# Mutating a minibinder against Topoisomerase I damage affected protein 2

The target is Topoisomerase I damage affected protein 2 from Bdelloidea, or possibly one domain of it: MYAVPVKFADDLFSTIVKDQINELINLPEIKELQYTDDAAIQGLTYEITEILKRIVARHIKDNYKVIIQVITYPKNEEDKVFIMSQCLWNYRTDDVLSLEIENDTLKFLIMIHGIVA

The starting design is a 79-residue minibinder: MEKKVVIITLVGVGNKKTGKLRIFKITIIPAKIKDDKLYIEYKPNLTMELNSGNFVKDMEKAKEIMEELKEKAKKEYLN

Backbone model:
């Protein structure tokens, strides 16, 4: 689809994010991590955010400012997680790219908000 | 020239067995761009518990809360 280009990111951005985050969250010590381990979850979420910052620096168009949000939540059958997001911005120029990535125990919602000055 | 935006995210967990809906994280991110720099204001997260005994009804209440937050954010950060 290129009749309407991605507003703030190049074509490689989503693939690179998925590849790098999947590499991290499937490391042996991480893939079995449980949502109840607060410190480990905070650390993992921080590491994901730092990876995203580096990818953004290389793959987001220069005229966009970026707000990164990573929401980590449990992958289990007894609970249903719901997420609502509302952005009050300029819909003509501003956009969000949302990616959901998971391992055996956790799900990660990654939202990259591109905002034109 | 200053541009202001607000991002509002509501994350909840519902338990199928108990019917309880806990909104465990409401995040409001007001931000502005001034002189080609991004400034983000981090607000404290809020939590609440919805338990009418009906998960669908509680989800509708959560949607109402989102609309209230949207209107409050317009008044507080975008004027």
């Amino acid at each position: 689809m290129y009749a309407v280009p991605v507003k703030f990111a190049d074509d490689l951005f989503s693939t690179i994010v998925k590849d790098q985050i999947n590499e991290l969250i499937n490391l042996p010590e991480i893939k079995e991590l449980q949502y109840t381990d607060d410190a480990a979850i905070q650390g993992l979420t921080y590491e994901i955010t730092e990876i995203l910052k580096r990818i953004v620096a290389r793959h987001i168009k220069d005229n966009y400012k970026v707000i990164i949000q990573v929401i980590t939540y449990p992958k289990n059958e007894e609970d249903k997680v719901f997420i609502m997001s509302q952005c009050l911005w300029n819909y003509r120029t501003d956009d969000v790219l949302s990616l959901e990535i998971e391992n055996d125990t956790l799900k990660f919602l990654i939202m990259i908000h591109g905002i034109v000055a | 020239m200053e541009k202001k935006v607000v991002i509002i995210t509501l994350v909840g967990v519902g338990n199928k067995k108990t019917g309880k809906l806990r909104i465990f994280k409401i995040t409001i991110i007001p931000a502005k761009i001034k002189d080609d720099k991004l400034y983000i204001e981090y607000k404290p997260n809020l939590t609440m518990e919805l338990n009418s005994g009906n998960f669908v009804k509680d989800m509708e209440k959560a949607k109402e809360i989102m609309e209230e937050l949207k209107e409050k954010a317009k008044k507080e950060y975008l004027n």

At the site, the binder's first strand pairs with a target strand: V6, I8, L10, G12 and G14 form backbone hydrogen bonds with target L88, Q86, M84, F82 and K80, respectively. The binder's helix covers target F82, M84, Q86 and L88, while on the other face of the sheet, binder V5, I7, V11 and I33 meet a hydrophobic surface that includes target I67, I71 and I115.

All structures and binding outcomes here are computed, not measured. Each mutant is built on and compared with the reference, the best design so far. Residues belong to the binder unless marked as the target's.

## A73R

Predicted affinity falls sharply with A73R. This helix position only grazes target L88, whether it holds alanine or arginine. Elsewhere, A62 loses target F82 and I29 gains target Q69. The contacts don't explain so large a drop, though a long, charged side chain may fit poorly within the binder. The starting design remains the reference.

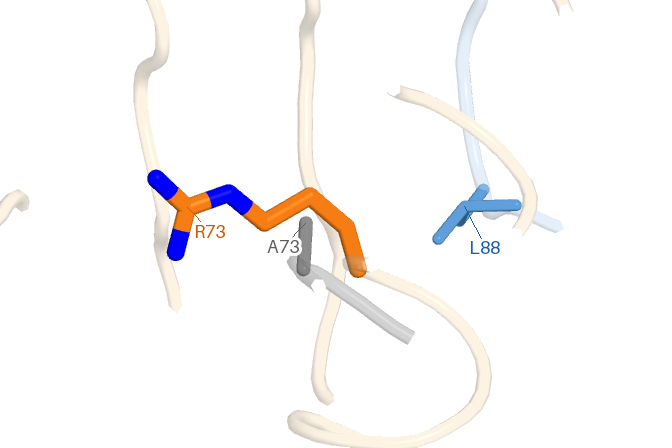
A73R beside target L88, with the old side chain in gray, the new one in orange and the target in blue. Dashes in these pictures mark polar contacts in a single prediction; the text counts only contacts that most of the models share.

## V6W

The V6W mutant is predicted to bind worse. Like valine, tryptophan at this first-strand position bonds to the backbone of target L88 and rests against that residue. The large ring finds no additional partner, so its bulk may simply be awkward here.

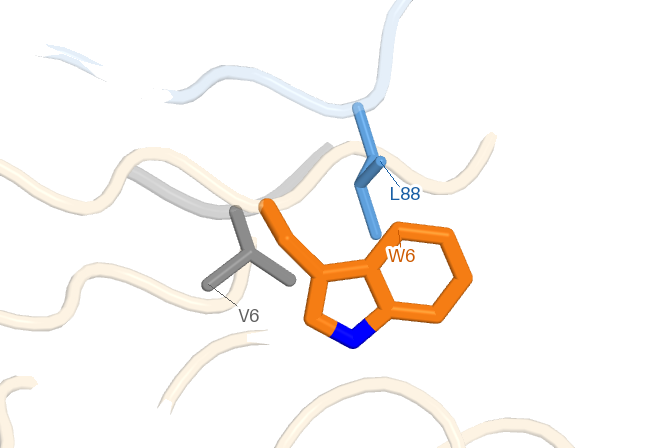
V6W next to target L88.

## K3M

With K3M, predicted affinity falls. Near the start of the first strand, lysine makes a salt bridge with target D94, lies against target I115 and hydrogen-bonds to the backbone of target V116. Methionine trades all this for contact with target A117. Lysine's charged tip probably matters, since methionine can replace neither polar interaction.

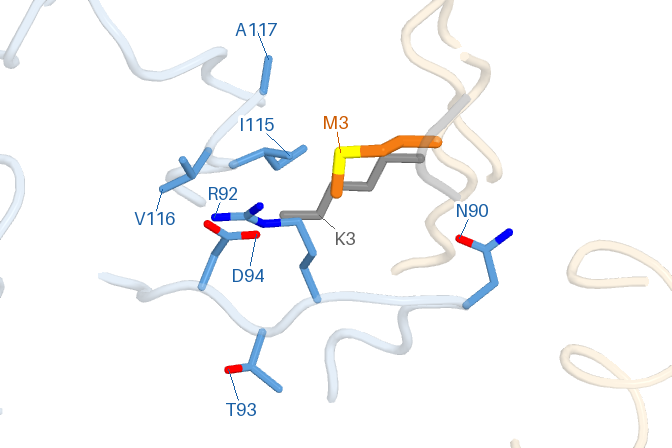
K3M among target residues including D94, I115, V116 and A117.

## N15M+I40F

Together, N15M and I40F leave predicted affinity about the same. At the end of the first strand, M15 still touches target D79 but lacks asparagine's hydrogen bond. In the third strand, F40 settles against target I67, which isoleucine hardly reaches. A loss and a gain may cancel, or neither may matter much. Neither mutation is kept.

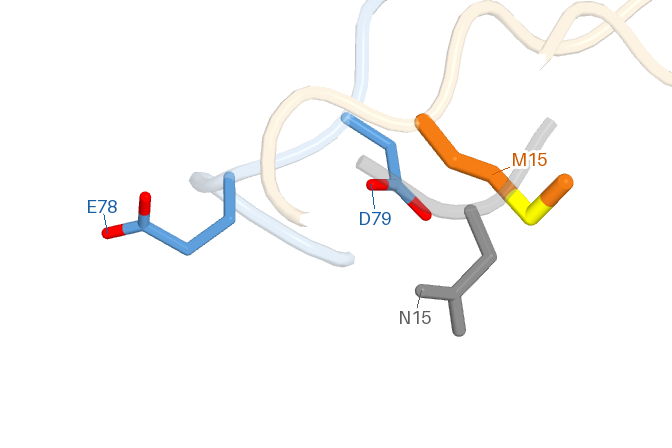
N15M near target E78 and D79.

## L21W+I33M

The second-strand pair L21W+I33M is predicted to bind far worse. Position 21 exchanges target F82 for target K80. M33 keeps target K65 but gives up isoleucine's contacts with target I115 and A117, and D36 loses its backbone hydrogen bond to target K65. Both mutations remove hydrophobic contacts, so either could be responsible.

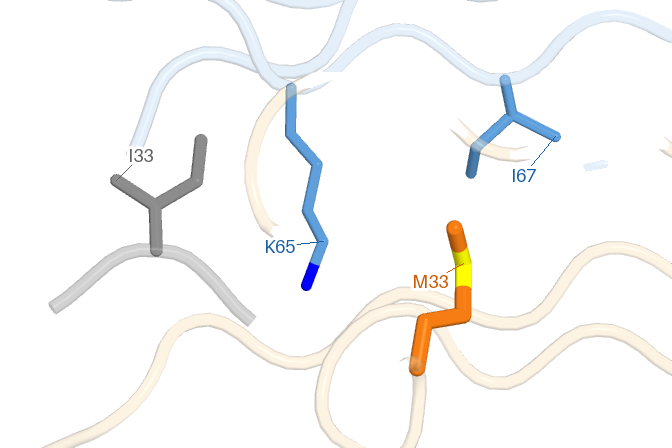
I33M with target K65 and I67, the old binder overlaid on the new pose.

## V6W+L21F

Combining V6W with L21F makes predicted affinity fall steeply. Both positions keep their partners, W6 with target L88 and F21 with target F82, so the contacts offer little explanation. V6W alone costs less, which suggests that the ring at 21 adds a penalty, at least alongside tryptophan.

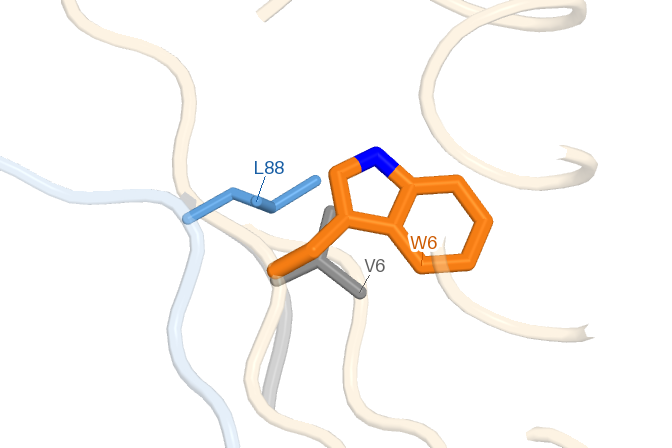
The V6W half of the pair, beside target L88.

## L10F

Predicted affinity is essentially unchanged by L10F. In the middle of the first strand, the backbone bond to target M84 persists, while the side chain shifts from target F82 to target M84. I23 picks up target F82 as A62 lets go. The patch seems to accept either hydrophobic residue, and the reference keeps leucine.

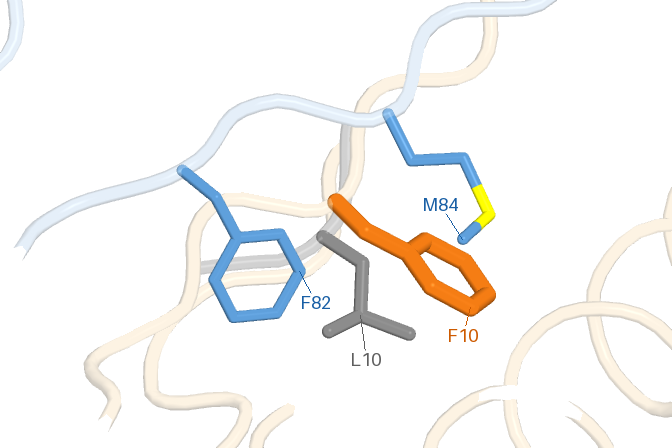
L10F with target F82 and M84.

## V6I+N54K

The mutant carrying V6I+N54K is predicted to bind worse. I6 retains the backbone bond to target L88 but no longer nestles against it, and loop position 54 has no lasting target contact before or after. L10 and A62 also lose target F82. Poorer packing is a plausible cause, though the two mutations can't be separated.

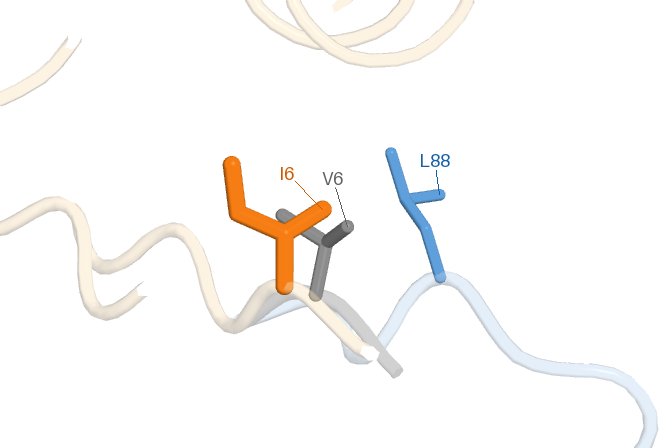
V6I alongside target L88.

## G12I

Predicted affinity rises with G12I. Glycine offers target F82 only a backbone hydrogen bond; isoleucine keeps it and lays a side chain against the same residue. Branched residues like isoleucine also favor strands more than glycine does. These benefits apparently outweigh the loss of L10's contact with target F82 and of hydrogen bonds from T9 to target Q69 and N15 to target D79. This mutant becomes the reference.

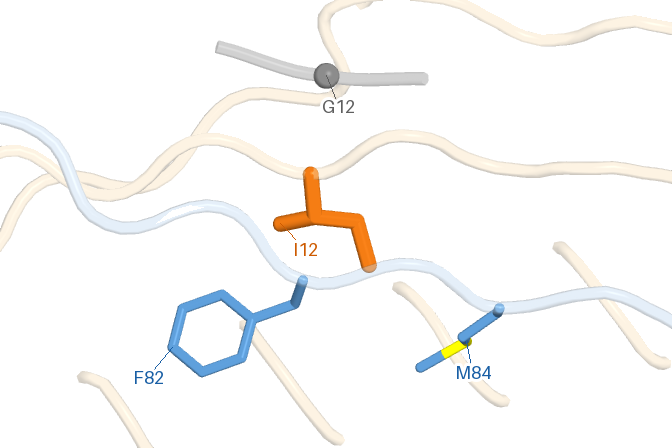
G12I beside target F82 and M84.

## I33W+K63D

Adding I33W+K63D lowers predicted affinity. W33 holds on to target K65 and I115 and swaps target A117 for target I67, while L38 loses target K65 and I67, perhaps crowded out by the ring. In the helix, the short D63 only brushes target M84, where lysine's longer chain rests against it. Either mutation could contribute.

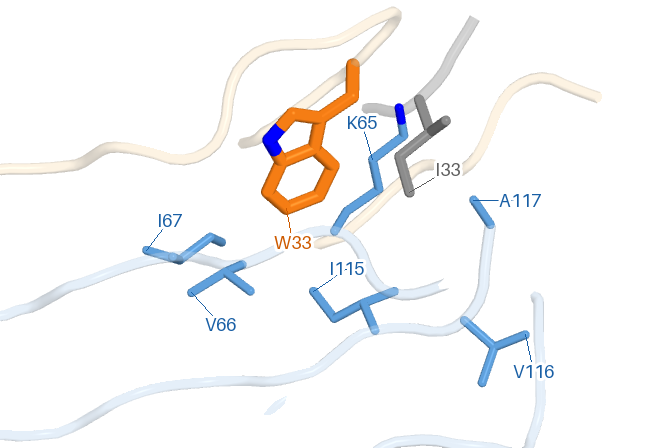
I33W amid target residues including K65, I67, I115 and A117.

## V13I+G14Y

With V13I+G14Y, the design is predicted to bind better. The direct contacts at this end of the first strand don't show why: position 13 still touches target D79, and position 14 still pairs with the backbone of target K80. Nearby, N15 regains its hydrogen bond to target D79. Replacing another flexible glycine may steady the strand, but neither mutation can take sole credit. Both join G12I in the reference.

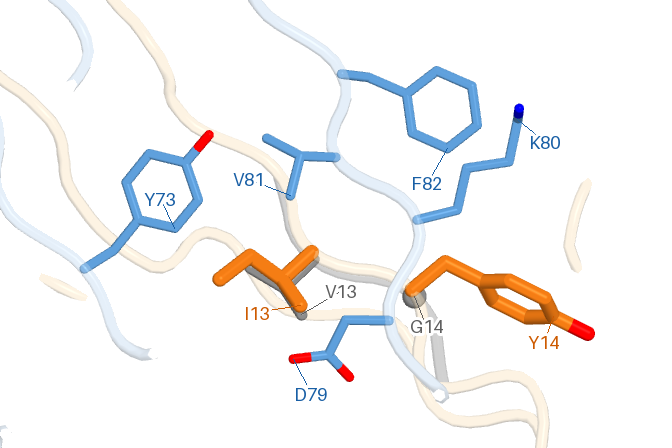
V13I and G14Y with target Y73, D79, K80, V81 and F82.

## Y14K

Y14K makes predicted affinity fall. Lysine preserves the backbone bond to target K80 and even reaches target F82, but I12 loses target M84 and N15 loses its bond to target D79. A positive charge may be unwelcome near target K80, or tyrosine may support the strand better. Y14 stays.

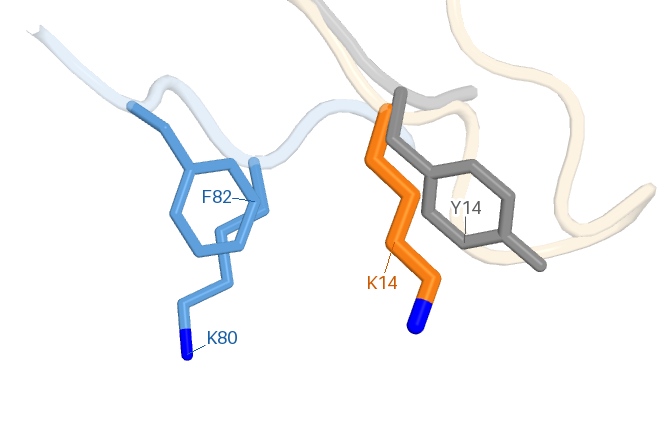
Y14K near target K80 and F82.

## F24P

The F24P mutant is predicted to bind worse. From the second strand, phenylalanine lies against target Y35, Y73 and P74, a cluster of rings well suited to an aromatic partner. Proline makes no consistent target contact and, lacking a backbone NH, may disturb the strand too. A new salt bridge from R22 to target D79 evidently doesn't compensate.

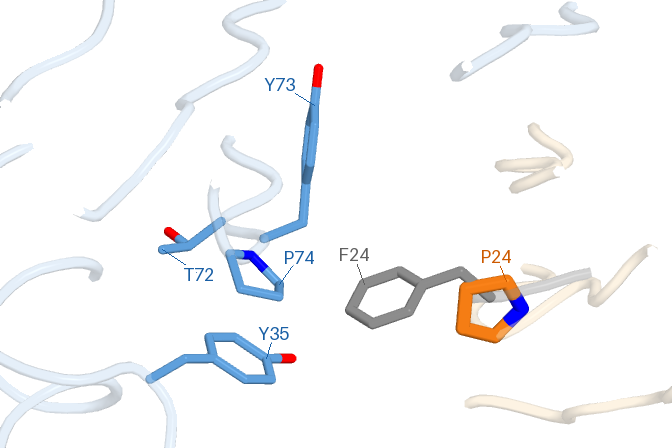
F24P facing target Y35, T72, Y73 and P74.

## F24P+L46F

Predicted affinity also falls when F24P comes with L46F. Position 24 again loses target Y35, Y73 and P74, while position 46, in the fourth strand, has no stable target contact as either residue. The result resembles F24P alone, pointing to proline as the likely cause.

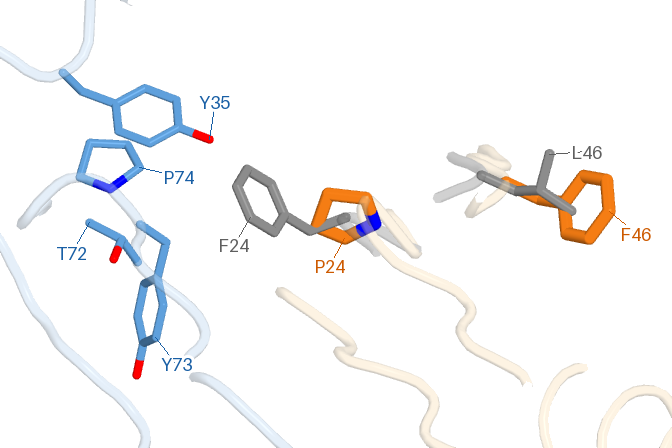
F24P+L46F, shown with target Y35, T72, Y73 and P74.

## V5L+N45E

V5L+N45E brings a large fall in predicted affinity. In the first strand, L5 keeps target W89 and I115 and adds target C87; loop position 45 holds no regular contact either way. However, the binder shifts on the target, separating V6 from target L88, T9 from target M111 and F24 from target Y35. The longer leucine may push the binder out of place, though the new charge could also play a part.

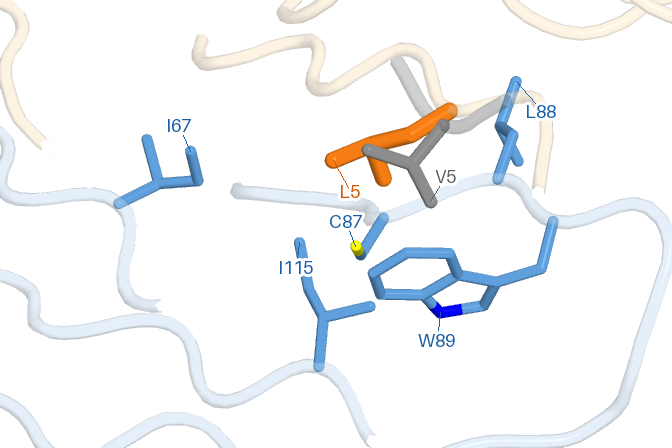
V5L among target I67, C87, L88, W89 and I115.

## I7V+I8V

Trimming the first strand with I7V+I8V gives a design predicted to bind worse. V7 still meets target I67, C87 and H113, and V8 still pairs with target Q86. The losses appear elsewhere: K3 parts from target D94 and I115, and L10's side chain from target M84. The smaller valines may fill space less snugly and unsettle their neighbors. Neither is kept.

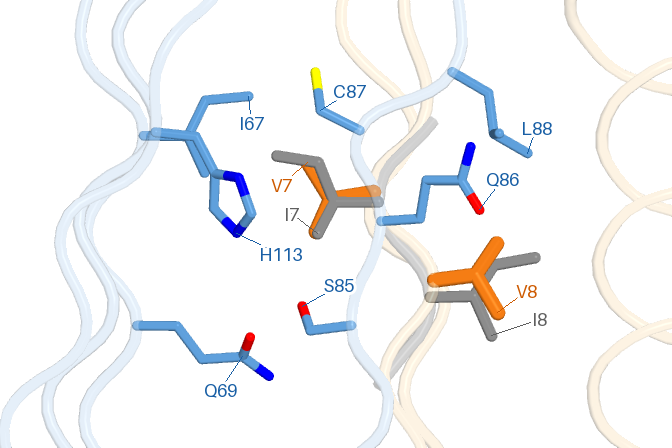
I7V+I8V with target residues including I67, Q86, C87 and H113.

## The final design

The best design is G12I+V13I+G14Y, predicted to bind far better than the start, with a confidently modelled interface.

Its sequence is: MEKKVVIITLVIIYNKKTGKLRIFKITIIPAKIKDDKLYIEYKPNLTMELNSGNFVKDMEKAKEIMEELKEKAKKEYLN

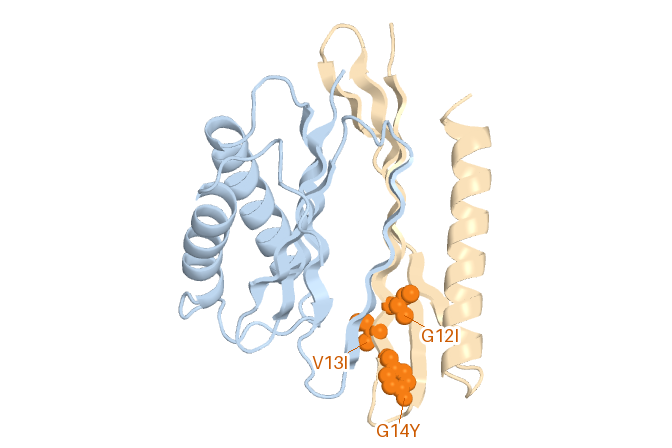
The final complex, with the target in pale blue, the binder in pale orange and the mutated side chains as orange spheres.

## What this target wants

The predictions favor a binder strand that pairs along target K80 to L88 through positions 6, 8, 10, 12 and 14. The clearest gain comes from isoleucine replacing glycine at 12, beside target F82. I13 and Y14 help as a pair, and tyrosine is preferred to lysine at 14. Position 10 accepts leucine or phenylalanine.

Around that strand, the predictions favor lysine at 3 for target D94 and an aromatic ring at 24 for target Y35, Y73 and P74, although each is compared with only one alternative. Position 6 appears to suit compact valine. Evidence from paired mutations also supports keeping V5, I7, I8, L21, I33 and K63.

The substitutions to avoid are tryptophan at 6, proline at 24, arginine at 73 and, more tentatively, bulkier residues at 5, 21 and 33. Predicted affinity rises in the mutants that replace the pairing strand's glycines, while enlarging side chains that already sit against the target usually brings no gain or a loss.